The binder covers a largely helical, hydrophobic surface of a TerB family tellurite resistance protein, where leucines, valines and phenylalanines are bordered by charged side chains. It is a 68-residue minibinder with two helices and a leading loop.

Target sequence: MLKKLRELLGGVAAEAADDADGDGLLRVATAALLVEMARADFSEDGIEHEEIVRALQQHFALDLAAAQQLLRGAGDSADKAVSLHQFTRLLHEQLEPPEKQKIVEMLWRVALADAVLDKHEDHLVRKIADLLYVSHADLVRLKHRVLGELDAGKA

Starting binder sequence: SLSGRFTAEQLAIFQQAARRLFGYLISEMIKTGESSDEEIREAQRNAEIVDNAFTRMIERRKAEEARQ

Here is the predicted structure of the unmutated complex.
């Protein structure tokens, strides 16, 4: 999964100067959902938190408090949805059903691109689909479509 | 367009999440030791390019909202 996120970042960066309103934003939203779900799984590694904070400080030239606030940002208010719920709500409210299905399809492509689909990755995609109100029937259909395309490409 | 469907405030939420993604990716590249210093610097440059693109989208959207 991490390797695919790096490729997605490179692709989005390459398009950013020319494409103000296209697939780039969708790619970033998908990647952000995956990362936020991994962190919001509530089995947070304290060491990973500290390393993320340090990387934010270095990359964005932030002091410690600002980097911690950025990491906690949308998730620290009782009056706002948790960061993941805030994202999925925005996507659900603003996207048409076919666009939400494309997000789920991309999640399956990322999860299935590795040699191994583990139970946690499968569960993550299912949780995101639920939050986007993508039906179980569509979720399964999209999974089989991606598997079929991967098998055909590997033949 | 997808960016046109969101307010400036909503786009800022996307930017914040993208920053967390970039921090996670760069932290993992450093932690695993699998990436060279040059690969890490390239990831940082790519993250800055994307962040600047969000900043431009947000500023454009704010200008549009101010005309209302």
């Amino acid at each position: 999964m991490l390797k695919k996120l790096r490729e997605l970042l490179g692709g989005v960066a390459a398009e950013a100067a020319d494409d103000a309103d296209g697939d780039g934003l969708l790619r970033v939203a998908t990647a952000a959902l995956l990362v936020e779900m991994a962190r919001a799984d509530f089995s947070e590694d304290g060491i990973e938190h500290e390393e993320i904070v340090r990387a934010l400080q270095q990359h964005f030239a932030l002091d410690l408090a600002a980097a911690q606030q950025l990491l906690r940002g949308a998730g620290d208010s009782a009056d706002k949805a948790v960061s993941l719920h805030q994202f999925t709500r925005l996507l659900h409210e603003q996207l048409e059903p076919p666009e939400k299905q494309k997000i789920v399809e991309m999640l399956w492509r990322v999860a299935l691109a590795d040699a191994v689909l583990d139970k946690h990755e499968d569960h993550l995609v299912r949780k995101i689909a639920d939050l986007l109100y993508v039906s179980h029937a569509d979720l399964v259909r999209l999974k089989h479509r991606v598997l079929g395309e991967l098998d055909a490409g590997k033949a | 367009s997808l960016s046109g469907r969101f307010t400036a405030e909503q786009l800022a939420i996307f930017q914040q999440a993208a920053r967390r993604l970039f921090g996670y990716l760069i932290s993992e590249m450093i932690k695993t030791g699998e990436s060279s210093d040059e690969e890490i610097r390239e990831a940082q440059r790519n993250a800055e390019i994307v962040d600047n693109a969000f900043t431009r989208m947000i500023e454009r959207r704010k200008a549009e909202e101010a005309r209302q």

All structures and effects on binding here are computed, and none is measured. Each variant adds two binder mutations to the working design, the best so far, and is compared with it.

## Variant 1: R19G and I26M

Is the R19G/I26M variant predicted to bind more or less avidly than the start?

Result: About equally. In the binder's first helix, Gly19 gives up arginine's packing on target Phe60 and Leu70, while Met26 leaves target Ala55 and only grazes Leu56. Binder Ile30 and Ile40 take over Ala55 and Phe60, which may compensate. The start remains the working design.

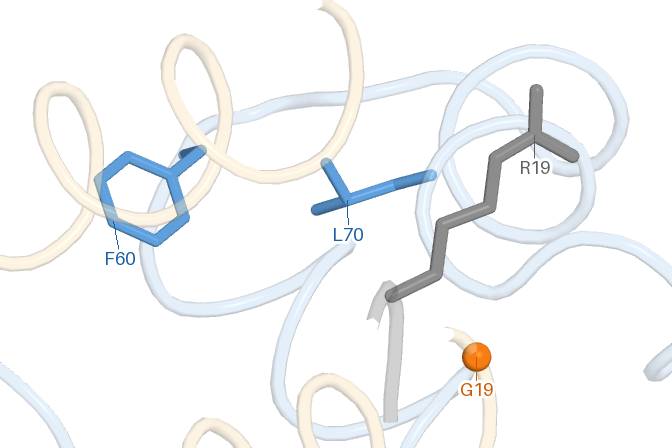
R19G near target Phe60 and Leu70, with the old side chain gray, the new one orange and target residues blue. In every panel, a dashed line is a polar contact in that particular model; the text counts only contacts that most of the models share.

## Variant 2: E28M and E48T

Do E28M and E48T make a better or worse predicted binder?

Result: Neither; it stays comparable. In the first helix, Met28 removes a like-charge pairing with target Glu48, keeps target Leu2 and adds Ile47. In the second, binder Thr48 hydrogen-bonds to target His59, previously just brushed. The contacts look favorable and leave the tie unexplained.

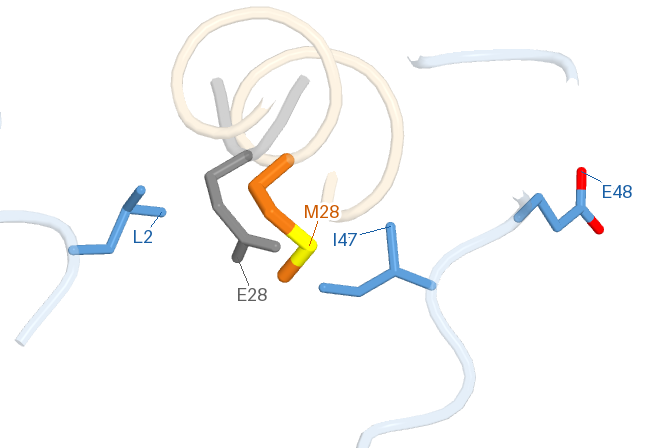
E28M beside target Leu2, Ile47 and Glu48.

## Variant 3: F22N and S27K

What is the computed binding outcome of F22N with S27K?

Result: No meaningful shift. In the first helix, Asn22 loses the ring's packing on target Leu9 and Phe60, and Lys27 keeps target Ile52 but leaves Glu51. The binder repositions, perhaps absorbing these losses.

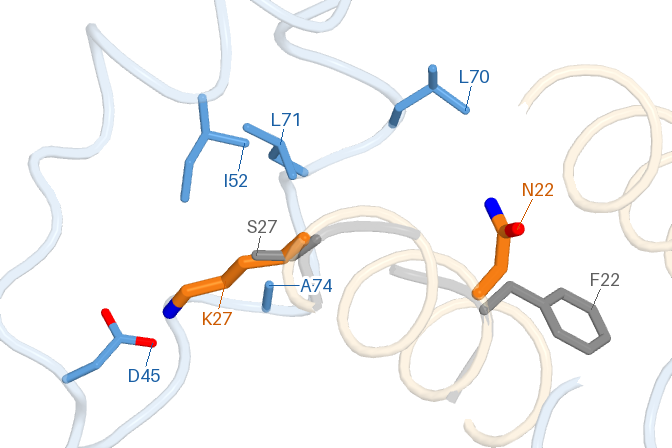
S27K and F22N near target Ile52 and Leu70, with the old binder overlaid on the new pose.

## Variant 4: R5Q and A18G

Suppose we introduce R5Q and A18G. What happens to predicted binding?

Result: It decreases, and the binder cannot be placed reliably. Arg5, in the leading loop, normally forms a salt bridge with target Glu99 and a hydrogen bond to the Gln94 backbone; neutral glutamine cannot supply the bridge. Glycine may also loosen the first helix, where Ala18 grazes target Val28.

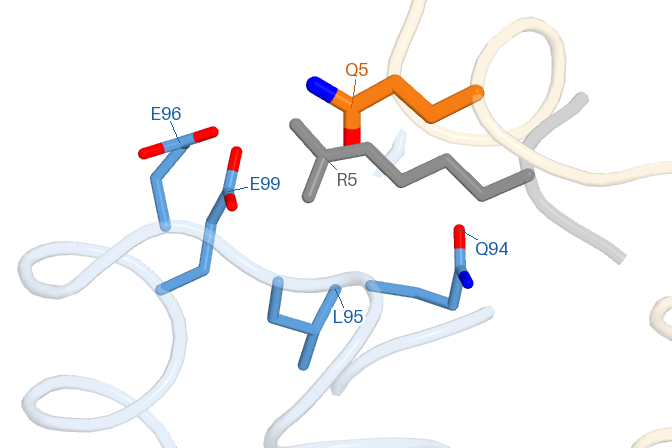
R5Q near target Gln94 and Glu99.

## Variant 5: Q10I and A18L

Is modelled binding enhanced by Q10I and A18L?

Result: No, diminished, with no dependable pose. In the first helix, Gln10 rests on target Leu90 and Ala18 sits by Val28. Both replacements are hydrophobic, but their branched shapes may fit poorly.

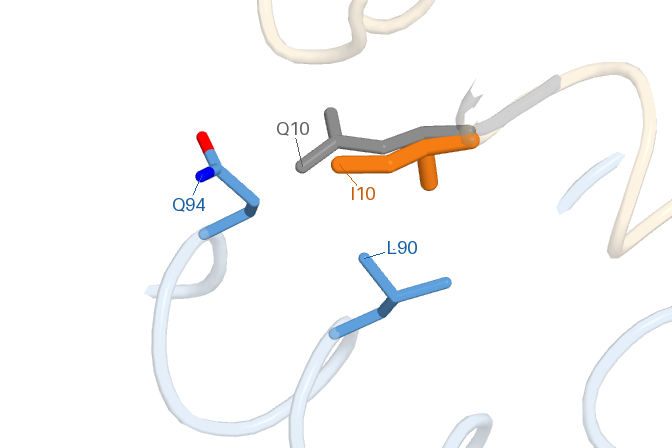
Q10I near target Leu90 and Gln94, superimposed on the earlier pose.

## Variant 6: K31N and N46R

Should we expect the K31N/N46R variant to bind more or less avidly?

Result: Less avidly, and its placement is uncertain. Asparagine cannot reproduce the salt bridge from first-helix Lys31 to target Glu48. In the second helix, a long, charged arginine may be awkward where Asn46 meets target Ala13.

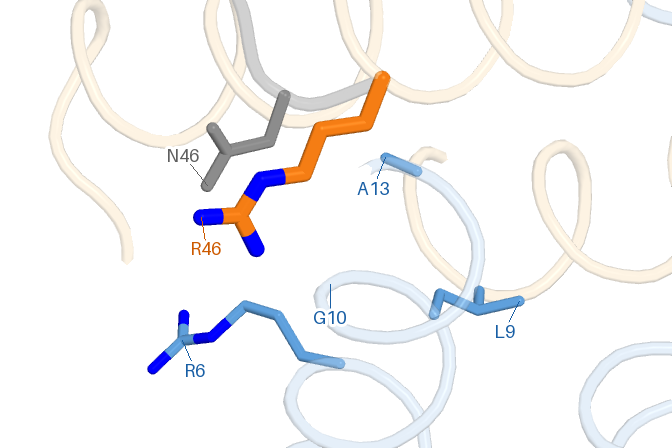
N46R near target Arg6, Leu9 and Ala13.

## Variant 7: Q16E and V50L

Do Q16E and V50L give a better or worse binder in the prediction?

Result: A far better one. First-helix position 16 trades packing on target Leu70 for a salt bridge with Arg72. In the second helix, the longer Leu50 reaches target Val28, where valine met Val12 and Ala13. The pose shifts, and binder Gln10 gains a hydrogen bond to target Gln94. Charge pairing and deeper hydrophobic reach may both contribute. This becomes the working design.

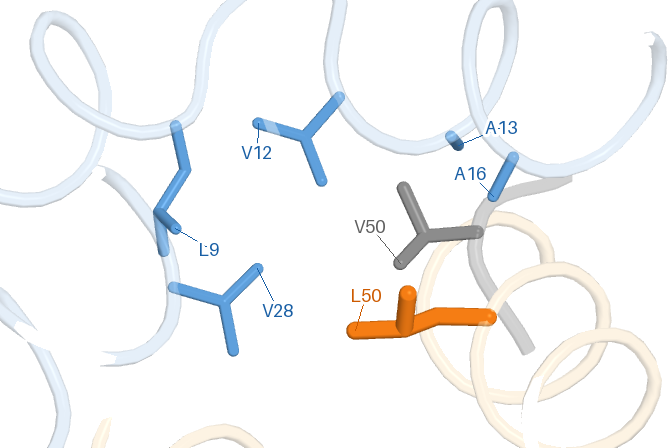
V50L among target Val12, Ala13 and Val28.

## Variant 8: R5Y and I40D

What is the predicted outcome of R5Y with I40D?

Result: A large reduction, leaving no trustworthy pose. Tyrosine removes the loop charge that pairs with target Glu99, while aspartate puts a charge where second-helix Ile40 lies against target Phe60. Either mismatch could be costly.

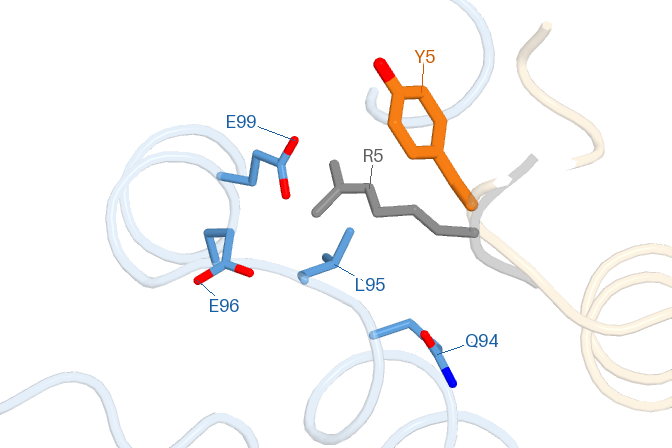
R5Y near target Glu96 and Glu99, laid onto the earlier pose.

## Variant 9: E16K and I30V

If we introduce E16K and I30V, what happens to computed binding?

Result: It falls steeply, and the binder's position becomes unclear. Both sites are in the first helix. Lys16 would face target Arg72 with a like charge in place of a salt bridge, and valine shortens the side chain touching target Leu56. Repulsion is a plausible cause, though untested alone.

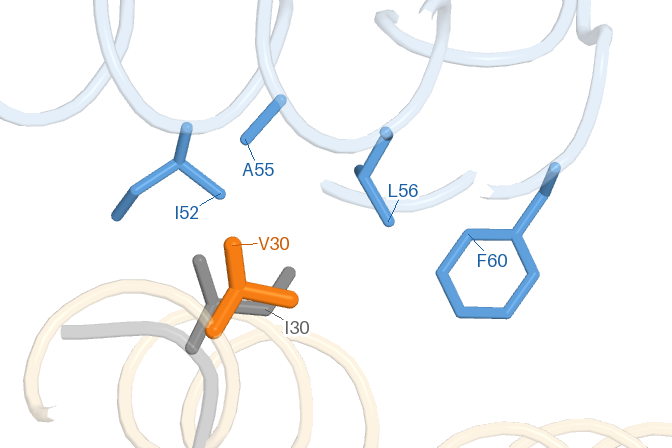
I30V near target Ile52 and Leu56, placed on the earlier pose.

## Variant 10: A17D and R41K

Is predicted binding enhanced by A17D and R41K?

Result: No, greatly diminished. First-helix Ala17 sits against target Phe87, whereas Asp17 brings negative charge close to target Glu36, a likely repulsion. Second-helix Lys41 loses only arginine's faint touch on target Phe60. Binder Gln10 also lets go of target Gln94.

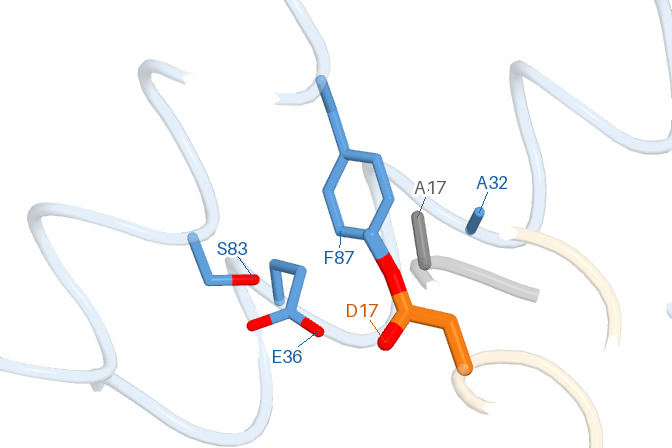
A17D near target Glu36 and Phe87.

## Variant 11: F14L and Q44L

Is the F14L/Q44L variant expected to bind more or less avidly?

Result: Much less avidly. First-helix Phe14 nestles among target Leu25, Val28, Ala29 and Phe87; the smaller leucine reaches only Phe87 and Leu90. Second-helix Leu44 keeps target Phe60 and adds Leu56, but the pose moves. An underfilled pocket at position 14 may be responsible.

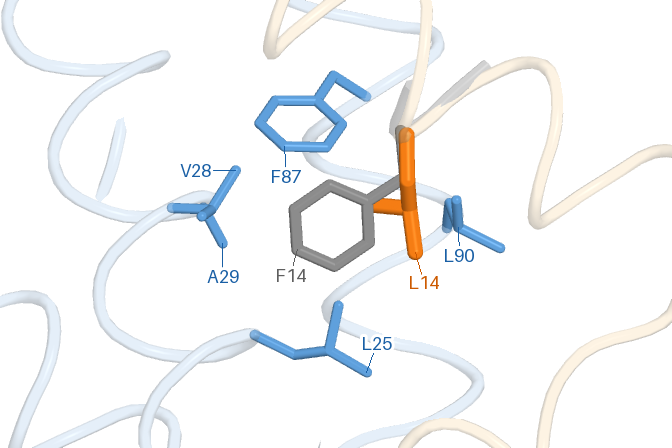
F14L among target Leu25, Val28, Ala29 and Phe87.

## Variant 12: F14E and F54M

Do F14E and F54M make a better or worse modelled binder?

Result: A far worse one, with no credible placement. Glutamate would bury a charge in Phe14's hydrophobic pocket, which is generally expensive. Methionine also replaces the second-helix ring lying on target Leu25.

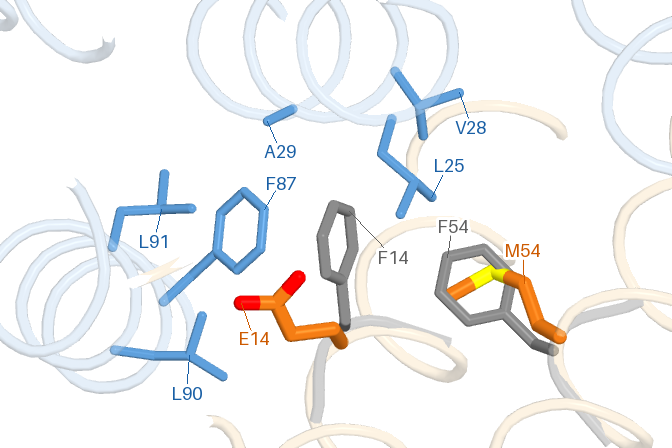
F14E and F54M near target Leu25 and Phe87, overlaid on the earlier pose.

## Variant 13: M29W and D37M

What binding outcome is computed for M29W with D37M?

Result: A large reduction. First-helix Met29 touches target Leu2 and Arg6, but the bulky tryptophan finds no stable partner. Second-helix Met37 exchanges a hydrogen bond to target His59 for packing on Phe60. Binder Arg56 also loses its salt bridge to target Asp19, suggesting a wider disturbance.

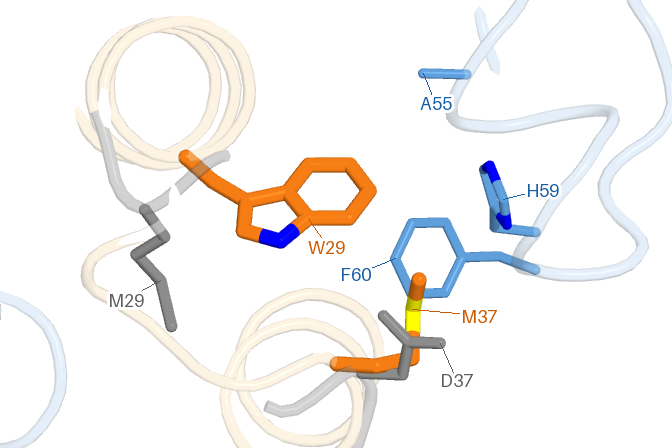
M29W and D37M with target His59 and Phe60, the old binder laid onto the new pose.

## Variant 14: R41W and R60H

Suppose we introduce R41W and R60H. What happens to modelled binding?

Result: It stays about level. In the second helix, Trp41 settles against target Phe60, which arginine hardly reached, while His60 forfeits a salt bridge to target Asp19. Gain and loss may cancel, and neither mutation is kept.

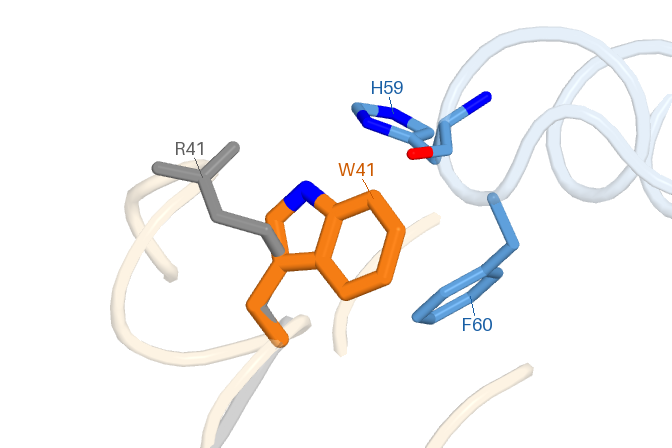
R41W beside target His59 and Phe60.

## Variant 15: L25F and Q44M

Is computed binding enhanced by L25F and Q44M?

Result: Yes, enhanced. In the first helix, binder Phe25 retains leucine's contacts with target Leu2 and Arg6 and adds Leu5 and Leu9. In the second, Met44 retains target Phe60 and adds Leu70. Both appear to cover more hydrophobic surface, so the credit cannot be divided. Both join the working design.

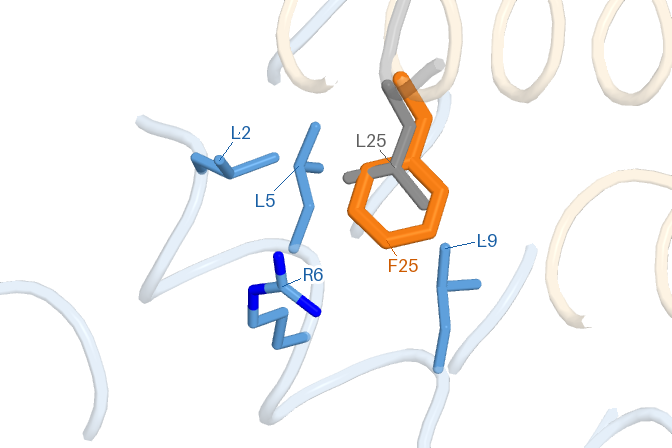
L25F against target Leu2, Leu5, Arg6 and Leu9.

## Variant 16: L2Y and F14L

Is the L2Y/F14L variant predicted to bind more or less avidly?

Result: Far less avidly. In the binder's leading loop, Tyr2 abandons leucine's contacts with target Leu25, Leu26 and Leu95. Leu14 again misses target Val28 and Ala29. Two large drops with different partner mutations strengthen the case for phenylalanine there.

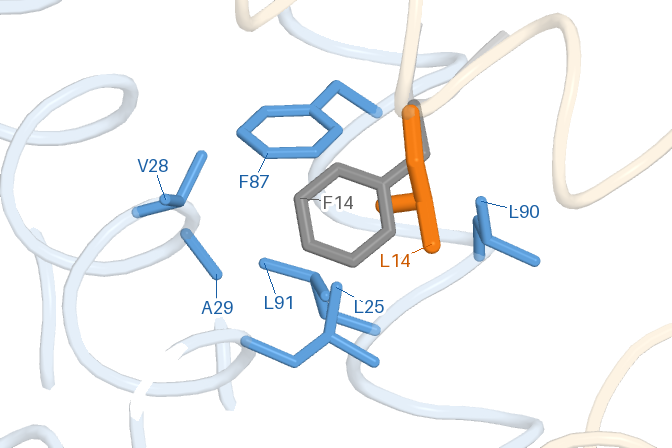
F14L near target Leu25, Val28, Ala29 and Phe87.

## Variant 17: R19Q and Y24D

Do R19Q and Y24D yield a better or worse predicted binder?

Result: A much worse one. In the first helix, Gln19 replaces a like-charge encounter with target Arg72 by a hydrogen bond, and Asp24 forms a salt bridge with target Arg39. However, tyrosine's packing on target Met1, Leu5 and Val35 disappears. The new polar contacts apparently cannot repay that loss.

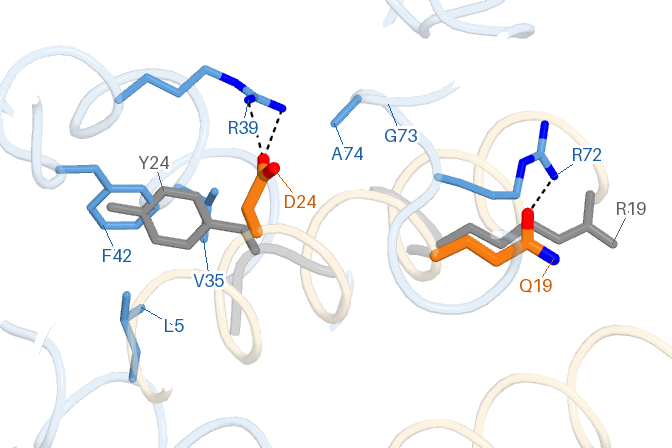
Y24D and R19Q near target Val35, Arg39 and Arg72.

## Variant 18: F6W and Q10D

What is the modelled outcome of F6W with Q10D?

Result: A large reduction, without a reliable pose. Binder Phe6 in the loop and Gln10 in the first helix both rest on target Leu90 and Gln94. Tryptophan may crowd this spot, and the shorter, charged aspartate may miss glutamine's hydrogen bond to Gln94.

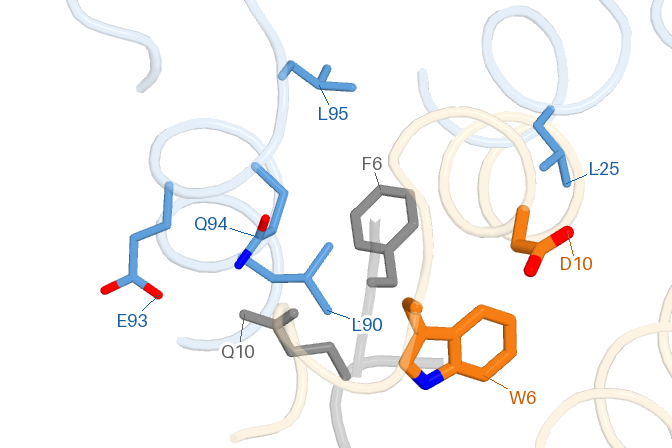
F6W and Q10D near target Leu90 and Gln94, superimposed on the earlier pose.

## Variant 19: R20S and L21I

If we introduce R20S and L21I, what happens to predicted binding?

Result: It decreases sharply. In the first helix, serine removes Arg20's salt bridge with target Glu36, although it also ends a like-charge approach to Arg39. Ile21 keeps most of leucine's contacts, swapping target Val35 for Val28. The missing bridge seems the likelier cause, but isoleucine's shape may matter too.

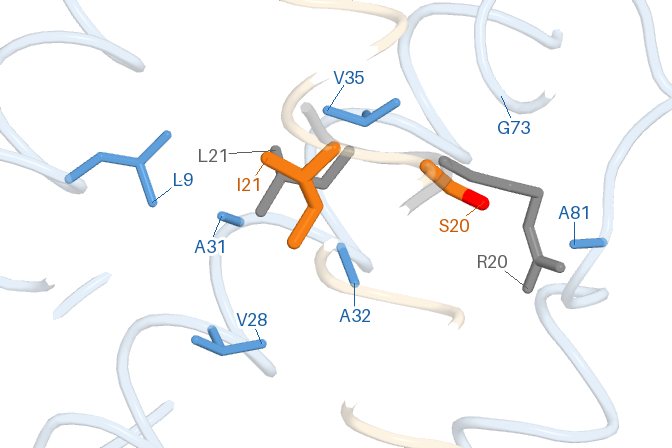
L21I and R20S near target Val28, Val35 and Gly73.

## What the target wants

The best design is variant 15, carrying Q16E, L25F, Q44M and V50L. It is predicted to bind far better than the start, with a confidently modelled interface.

Final binder sequence: SLSGRFTAEQLAIFQEAARRLFGYFISEMIKTGESSDEEIREAMRNAEILDNAFTRMIERRKAEEARQ

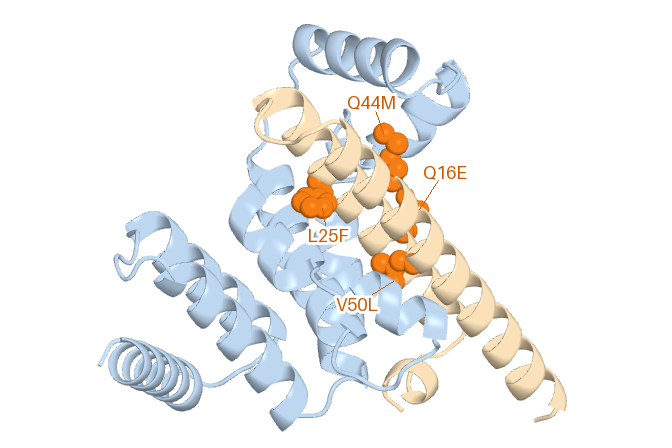
The final complex, with the target pale blue, the binder pale orange and side chains changed from the start as orange spheres.

Because mutations come in pairs, preferences at single positions are inferences. The predictions favor a hydrophobic first-helix face: Phe14 filling the pocket by target Val28 and Phe87, a small Ala17, Leu21 against target Ala31 and Val35, and aromatic Tyr24 and Phe25 covering the target's opening helix. Binder Leu2 and Phe6 extend this packing, while Met44 reaches target Phe60 and Leu70, and Leu50 reaches target Val12 and Val28.

Around that core, they favor complementary polar groups: binder Glu16 with target Arg72, Arg20 with target Glu36, Arg5 with target Glu96 and Glu99, Lys31 with target Glu48, and Gln10 with target Gln94.

They disfavor shrinking Phe14, putting acids at binder positions 14, 17, 24 or 40, reversing the charge at 16, and adding bulk at 2, 6 or 29. Above all, they favor keeping well-fitted hydrophobic packing, even where giving it up would gain a salt bridge.